# Editing an antibody Fv against the B5 domain of phenylalanine--tRNA ligase

The target was the B5 domain of the phenylalanine--tRNA ligase beta subunit from Mycoplasmoides gallisepticum.

Target sequence: EYHQQVKVNYDKIRSLLGSMNYLPDAMIQKSLTDLGFLVEDDLVYVPSYRNDIYNWQDLVEELLKILNINLFQP

Starting Fv, with VH and VL each numbered sequentially: VH: EVQLVESGGGLVQPGRSLTLSCGASGFTLSKYDMHWVRQAPGKGLEWVSGIIPPGDLPGYADSVKGRFIISRDNAKNSLYLHMRSLTAEDTALYYCAKNGGPYPLSGVYLEYWGQGTLVTVSS VL: QSVLTQPPSVSAAPGQKVAISCSGSTSNIGSYGVSWYQQFPGTAPKLLLYDNNKRPSGIPDRFSGSKSGTSATLGITGLQTGDEAVYFCSTPDKKDVQQLFGGGTKLTVL

The two are predicted to dock like this:
Amino acid sequence: EYHQQVKVNYDKIRSLLGSMNYLPDAMIQKSLTDLGFLVEDDLVYVPSYRNDIYNWQDLVEELLKILNINLFQP
Amino acid sequence: EVQLVESGGGLVQPGRSLTLSCGASGFTLSKYDMHWVRQAPGKGLEWVSGIIPPGDLPGYADSVKGRFIISRDNAKNSLYLHMRSLTAEDTALYYCAKNGGPYPLSGVYLEYWGQGTLVTVSS
Amino acid sequence: QSVLTQPPSVSAAPGQKVAISCSGSTSNIGSYGVSWYQQFPGTAPKLLLYDNNKRPSGIPDRFSGSKSGTSATLGITGLQTGDEAVYFCSTPDKKDVQQLFGGGTKLTVL
Repeated sequence: EYHQQVKVNYDKIRSLLGSMNYLPDAMIQKSLTDLGFLVEDDLVYVPSYRNDIYNWQDLVEELLKILNINLFQP
Repeated sequence: EVQLVESGGGLVQPGRSLTLSCGASGFTLSKYDMHWVRQAPGKGLEWVSGIIPPGDLPGYADSVKGRFIISRDNAKNSLYLHMRSLTAEDTALYYCAKNGGPYPLSGVYLEYWGQGTLVTVSS
Repeated sequence: QSVLTQPPSVSAAPGQKVAISCSGSTSNIGSYGVSWYQQFPGTAPKLLLYDNNKRPSGIPDRFSGSKSGTSATLGITGLQTGDEAVYFCSTPDKKDVQQLFGGGTKLTVL
């Protein structure tokens, strides 16, 4: 169940995430899908239980959480 | 020292399946982008497939998408390419290649290559 | 169907210099570093340059690289007959997990 959609620009997302040398759109899309979003090209559909997601910057904050976890895995 | 040893190539009929293996040593396979690159006789290099460490996200060239599956077994330090529905256009020497540095802090460049394993698809 | 465009061949005399171009787009060369590979007949490709202009250990400084916009260039000075090989450019794409290769440039040293 999805209540709203957020349009994203993958170049802006990569720019804010900054430190990764290789972050293809497909990895961003997979990360968002793993977090429960539905992704169709540059449209990200927000699950009804996520009342805290309004814009693409909110999505970047979520991506930071999952990417930081992956960077610190042994 | 880093070593990559491909195996599993051979002569197969069109429409059949084949699995290639790449045994890796000298590094932890799970930390690096890994790739299969092929070269048909007398032709250039064609990237076939790659796999990147977070969640083992695969990628495929359009020419093999839907027919080939890349995978790896980190416990065996081995990379695989499962090929089905083979055609004559798949005839090539298949190289296993390793990115020079670990994901995500390294740029993308194929520093180490195996010797290749030959796949011939012919009636 | 090479997304990265290289001239099919170049030639120059020993001691001279040559430049090999590699043209792409904003989604590949314009977004990521370019690597270059040297391949002699019957051997696996060898990494020559990475991150546009960096040389691995053992590659002499007469091999150089640059990038401008969506185009990259491999420069070779002081050409030797032993430089006669095929040279490939390569870079990932920002959209998918993908490593693109140019079609290769055959260098002949006359």

Nothing was measured in the lab, and every structure and effect described here is a computed prediction.

## Round 1: VL D96P

VL D96P, in CDR-L3, made predicted binding far weaker than in the starting design. VL Asp96 had used its backbone to hydrogen-bond with target Tyr22, and with proline there the Fv could not be placed reliably on the target. Proline has no amide hydrogen and restricts backbone angles, so it may have disrupted that bond or the loop shape supporting it. The starting design remained the current lead.

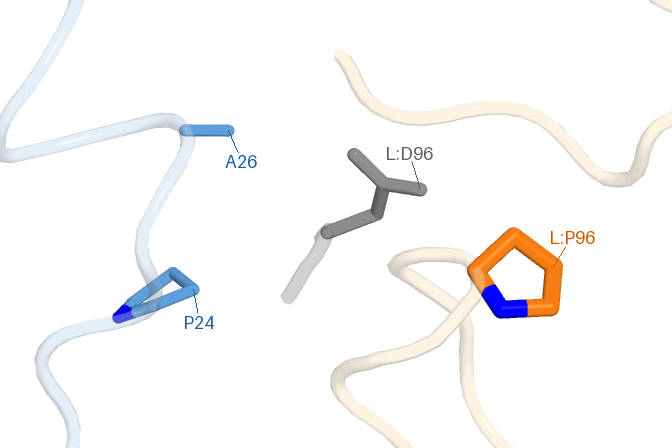
VL D96P laid onto the earlier design's pose, with the old side chain in gray, the new one in orange and target Pro24 and Ala26 in blue. Each close-up shows one of several predicted models, with close polar atoms joined by dashes; the text goes by what most predictions agree on, which may be fewer bonds.

## Round 2: VL K94W

The calculation strongly disfavored VL K94W, also in CDR-L3, and the edit was dropped. VL Lys94 had formed a salt bridge with target Asp11 and lain against target Arg14 despite their like charges, while its backbone hydrogen-bonded to target Arg14 and Asp25. The tryptophan variant gave no dependable model of the complex. Losing the positive charge beside Asp11, adding a bulky ring, or both could account for this.

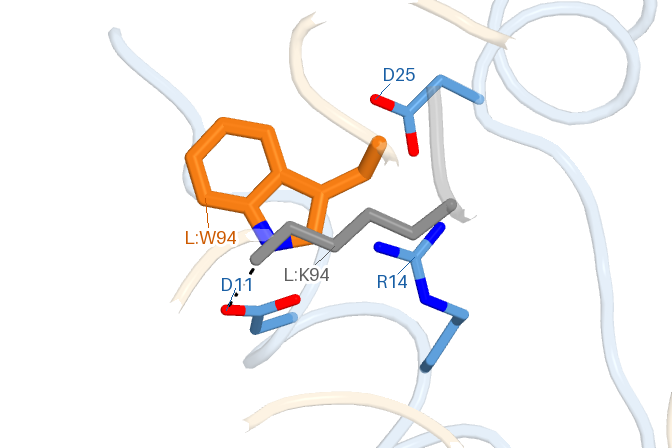
VL K94W with target Asp11, Arg14 and Asp25.

## Round 3: VL Y32A

With VL Y32A in CDR-L1, predicted binding was about the same. VL Tyr32 had rested against target Tyr22, whereas alanine made no consistent contact with the target. This aromatic contact therefore seemed dispensable, perhaps because other Fv residues also surrounded Tyr22. The current lead kept its tyrosine.

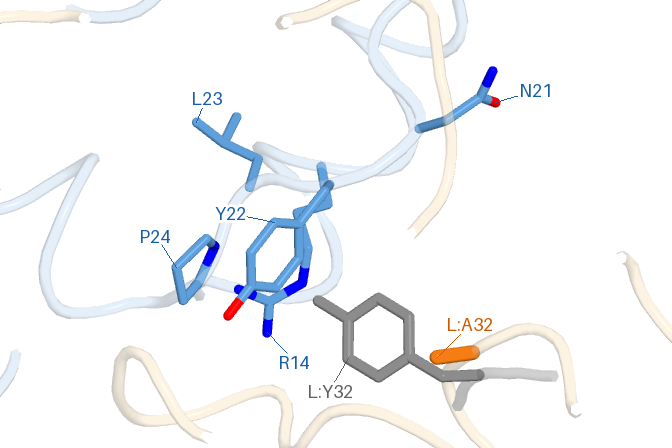
VL Y32A with target Arg14, Asn21, Tyr22, Leu23 and Pro24.

## Round 4: VH I52V

VH I52V, in CDR-H2, was neither favored nor disfavored by the calculation and was not adopted. Isoleucine and valine both packed against target Tyr22 and Met27. Valine is shorter by a carbon but still branched and hydrophobic, which was apparently enough for this largely nonpolar patch.

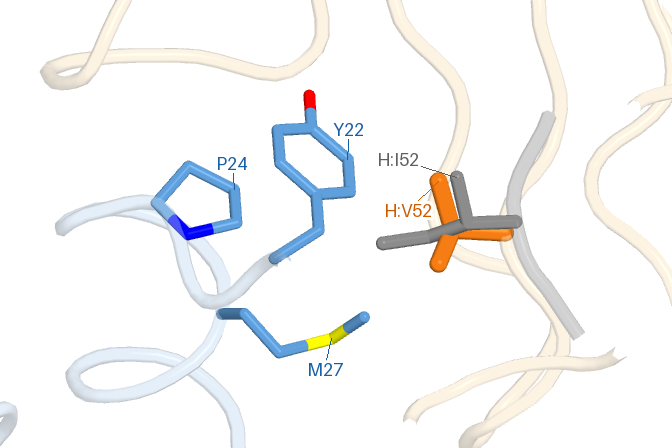
VH I52V with target Tyr22, Pro24 and Met27.

## Round 5: VH G55L

VH G55L, further along CDR-H2, was predicted to boost binding. Glycine had only grazed target Lys30, while leucine reached target Ser31, Ile66 and Leu67. The likely benefit was a hydrophobic side chain covering surface that glycine had left open.

Other contacts moved as well. VH Pro54 shifted from target Met27 to Leu67, and VH Pro104 traded target Met20 for Ile69 and lost its hydrogen bond to the backbone of target Asn21. The variant became the current lead, so later edits were made on top of G55L.

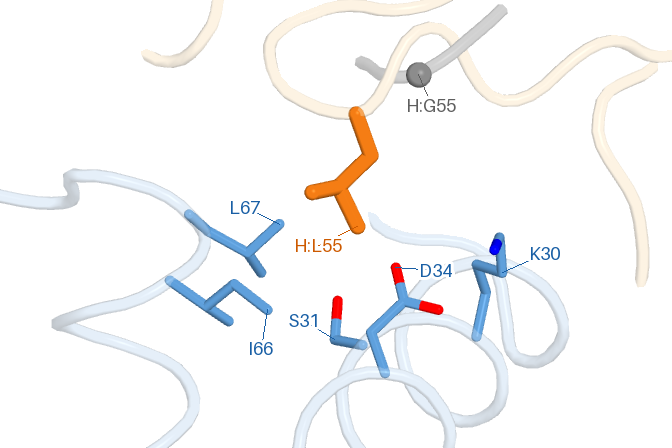
VH G55L with target Lys30, Ser31, Asp34, Ile66 and Leu67.

## Round 6: VL K94Y

Predicted binding was far weaker with VL K94Y, which was discarded. In the current lead, VL Lys94 still paired with target Asp11, lay along target Arg14 and shared a backbone hydrogen bond with target Asp25. With tyrosine, as with tryptophan, no trustworthy bound arrangement emerged. Both replacements were neutral aromatics, so they suggested a need for lysine's charge or its slender, flexible shape without distinguishing between the two.

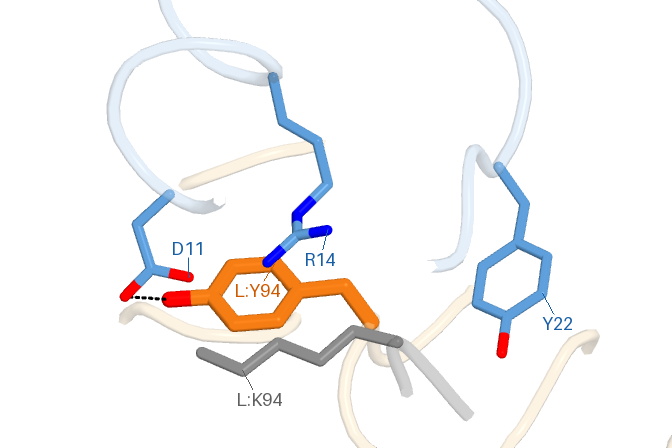
VL K94Y with target Asp11, Arg14 and Tyr22.

## Round 7: VH V108P

VH V108P, in CDR-H3, left predicted binding essentially unchanged. Proline sat against target Tyr22 as valine had. A compact nonpolar side chain seemed sufficient here, and this part of the loop appeared to tolerate proline's rigid backbone. Valine stayed in the current lead.

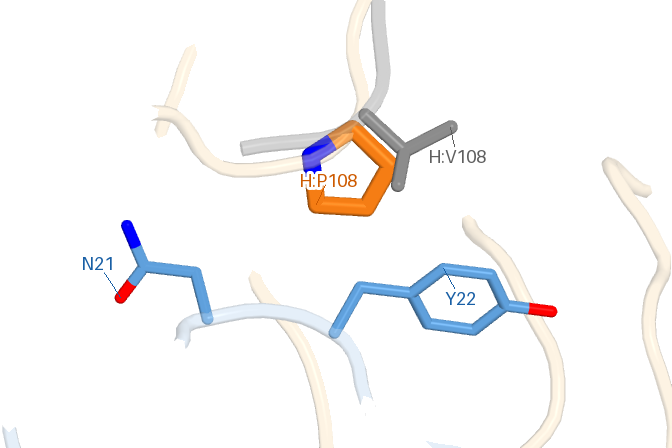
VH V108P with target Asn21 and Tyr22.

## Round 8: VH S106P

The calculation was indifferent to VH S106P, another CDR-H3 edit, and it was not carried forward. Serine had brushed target Met20 and Tyr22, and proline made only marginal contact with target Asn21.

Elsewhere, VH Leu55 moved from target Ile66 and Leu67 to Met27 and Lys30, VH Ile52 picked up target Pro24, and VH Tyr103 lost its hydrogen bond to the backbone of target Tyr22. These gains and losses may have roughly cancelled.

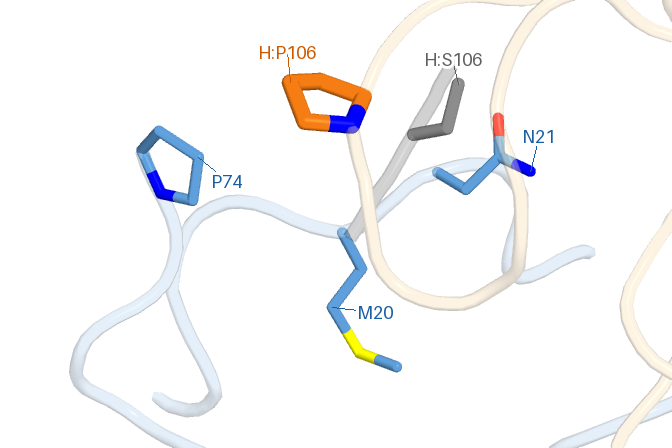
VH S106P with target Met20, Asn21 and Pro74.

## Round 9: VL D96E

VL D96E had little effect on predicted binding, and the current lead kept aspartate. Glutamate preserved both the negative charge and the hydrogen bond from the VL backbone to target Tyr22. Alongside D96P, this fitted the idea that backbone geometry mattered more here than side-chain length, although a role for the charge could not be excluded.

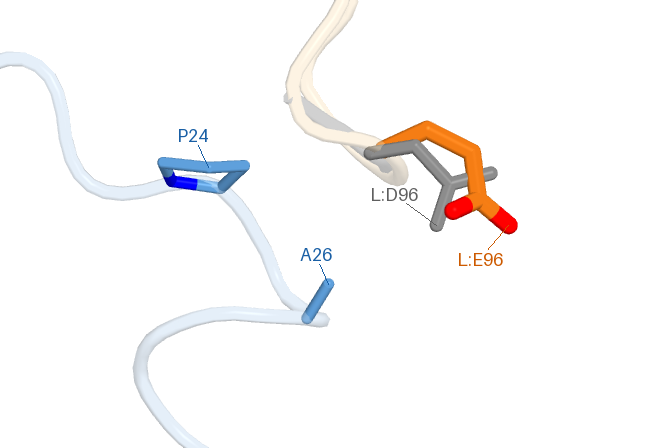
VL D96E with target Pro24 and Ala26.

## Round 10: VL P92E

VL P92E, in CDR-L3, was predicted to diminish binding sharply. VL Pro92 had packed against target Tyr22, and the glutamate variant could not be positioned on the target with confidence. Proline probably supplied a nonpolar surface for the aromatic ring and helped set the course of the loop. A flexible, charged side chain would be poorly suited to either job. The edit was rejected.

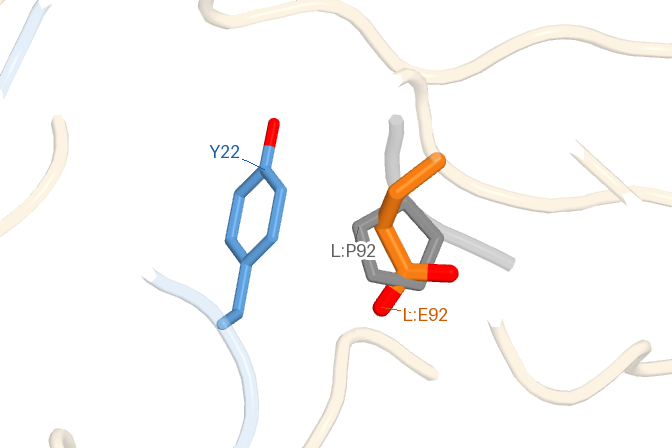
VL P92E with target Tyr22.

## Round 11: VH D33G

Predicted binding was stronger with VH D33G, in CDR-H1. Aspartate had only skimmed target Tyr22, and glycine had no persistent target contact. The larger changes lay elsewhere: VH Ile52 gained target Pro24, and VH Pro54 and Leu55 both gained target Met27. VH Leu55 left target Ile66 and Leu67, and VH Tyr103 gave up its hydrogen bond to the backbone of target Tyr22.

Much of that rearrangement had appeared with S106P to no advantage, so the contacts alone did not explain the gain. One possibility was that the edit removed a charge that was costly to hold near a nonpolar patch. The current lead now carried both D33G and G55L.

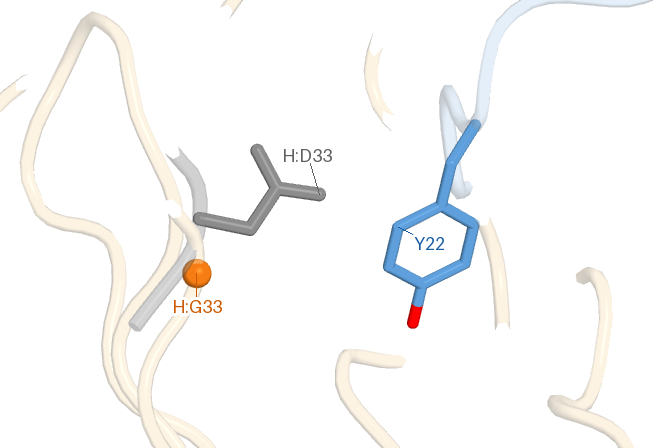
VH D33G with target Tyr22.

## Round 12: VL D93S

VL D93S, in CDR-L3, came out level with the current lead in predicted binding and was not kept. Aspartate had been at the fringe of target Tyr22 and Pro24, while the serine variant formed a hydrogen bond from its backbone to Tyr22. That bond brought no evident advantage, and the acidic side chain did not appear to be needed.

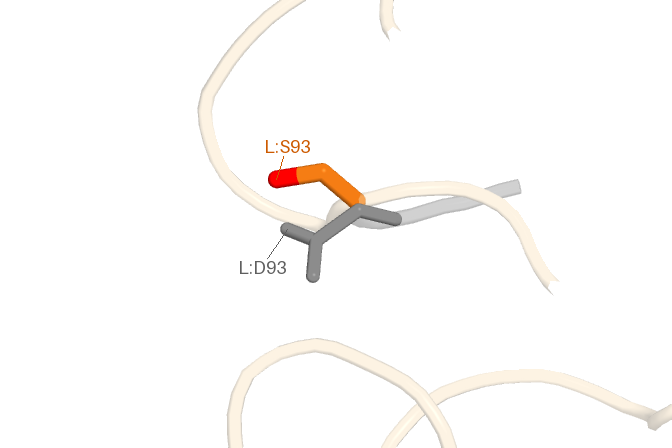
Close-up of VL D93S, with no target residue near enough to be drawn.

## Round 13: VH L55I

Predicted binding held steady with VH L55I. In the current lead, VH Leu55 lay against target Met27, Lys30 and Ser31. Isoleucine retained Met27 and Lys30 but not Ser31, suggesting that hydrophobic bulk counted for more than the exact branching. Leucine was retained.

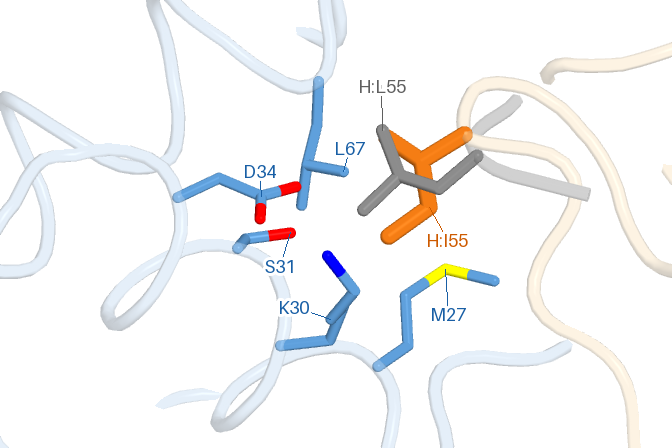
VH L55I with target Met27, Lys30, Ser31, Asp34 and Leu67.

## Round 14: VL V97L

VL V97L, in CDR-L3, was heavily disfavored by the calculation and was dropped. Valine had made only glancing contact with target Tyr22 and Pro24, whereas leucine pressed against target Pro24 and Ala26. CDR-H3 also gained contacts: VH Tyr103 met target Tyr22, and VH Pro104 met target Met20 and hydrogen-bonded to the backbone of target Asn21.

In CDR-H2, however, VH Ile52 lost target Pro24, and VH Pro54 and Leu55 lost target Met27. The longer side chain may have nudged the target away from that loop. Even a conservative edit that added contacts could thus carry a large predicted cost.

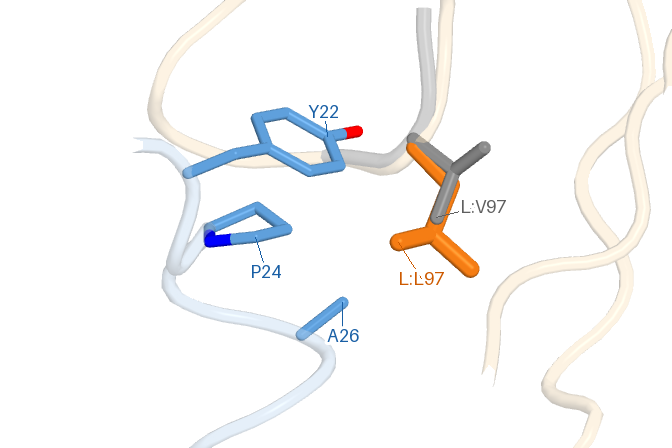
VL V97L with target Tyr22, Pro24 and Ala26.

## Round 15: VH P53Y

VH P53Y, in CDR-H2, was predicted to diminish binding. Neither proline nor tyrosine did more than graze target Met27. The neighboring VH Pro54 lost its contact with that methionine, and VH Tyr103 lost a hydrogen bond to the backbone of target Leu67.

New packing of VH Pro104 and Leu105 against target Ile69 did not compensate, nor did a hydrogen bond from VL Tyr32 to the backbone of target Leu23. VH Pro53 probably served mainly to shape its loop, and it stayed in the current lead.

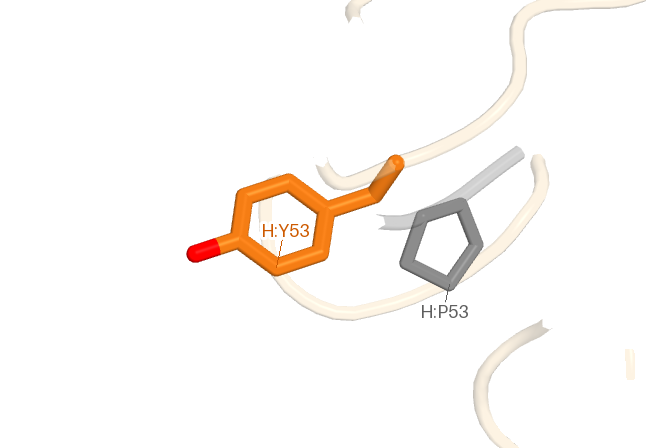
Close-up of VH P53Y, with no target residue near enough to be drawn.

## Round 16: VH L55F

VH L55F made no appreciable difference to predicted binding. Phenylalanine kept leucine's contacts with target Met27, Lys30 and Ser31 and extended to Asp34 and Ile66. VH Tyr103 switched its hydrogen bond from the backbone of target Leu67 to that of Tyr22 and settled against target Tyr22 and Met27, while VH Ile52 lost target Pro24. The site seemed to have room for a ring, but the wider footprint gave no net gain, and the current lead was unchanged.

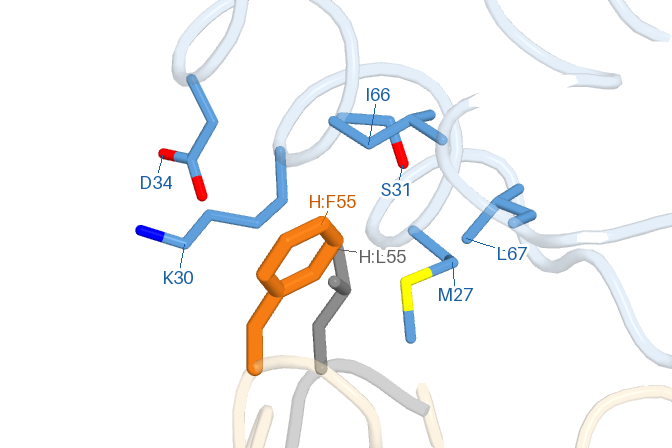
VH L55F with target Met27, Lys30, Ser31, Asp34, Ile66 and Leu67.

## Final design: VH D33G and G55L

The best design overall carried VH D33G and VH G55L, with VL unaltered. Its predicted binding was far stronger than that of the starting Fv, and its interface was modelled with moderate confidence.

Final sequence: VH: EVQLVESGGGLVQPGRSLTLSCGASGFTLSKYGMHWVRQAPGKGLEWVSGIIPPLDLPGYADSVKGRFIISRDNAKNSLYLHMRSLTAEDTALYYCAKNGGPYPLSGVYLEYWGQGTLVTVSS VL: QSVLTQPPSVSAAPGQKVAISCSGSTSNIGSYGVSWYQQFPGTAPKLLLYDNNKRPSGIPDRFSGSKSGTSATLGITGLQTGDEAVYFCSTPDKKDVQQLFGGGTKLTVL

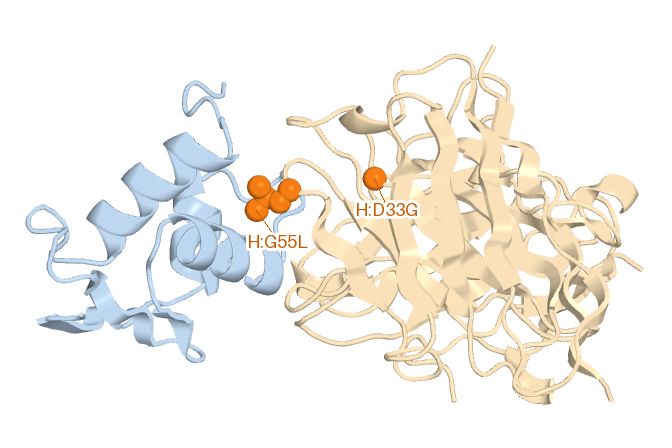
The whole final complex, with the target in pale blue, the Fv in pale orange and the edited positions, VH D33G and G55L, as orange spheres.

## What the predictions favored for this target

The predictions favored a binder that surrounded target Tyr22 with compact nonpolar side chains, supplied here by VL Pro92, VH Ile52 and VH Val108. Valine at VH 52 and proline at VH 108 served about equally well, and the ring of VL Tyr32 was optional.

Along the target helix bearing Ala26, Met27, Lys30 and Ser31, they favored hydrophobic cover from CDR-H2, through VH Pro54, Leu55 and Leu57. At VH 55, leucine was preferred to glycine, with isoleucine and phenylalanine comparable to leucine. At VH 33, near target Tyr22, glycine was preferred to aspartate.

In CDR-L3, the favored arrangement placed VL Lys94 opposite target Asp11 and let the loop's backbone hydrogen-bond with target Tyr22, Asp25 and Ala26. This loop accepted serine at VL 93 and glutamate at VL 96, but it was also the site of every large predicted loss. By the calculation, the choices to avoid were aromatics at VL 94, proline at VL 96, glutamate at VL 92, leucine at VL 97 and, less severely, tyrosine in place of VH Pro53.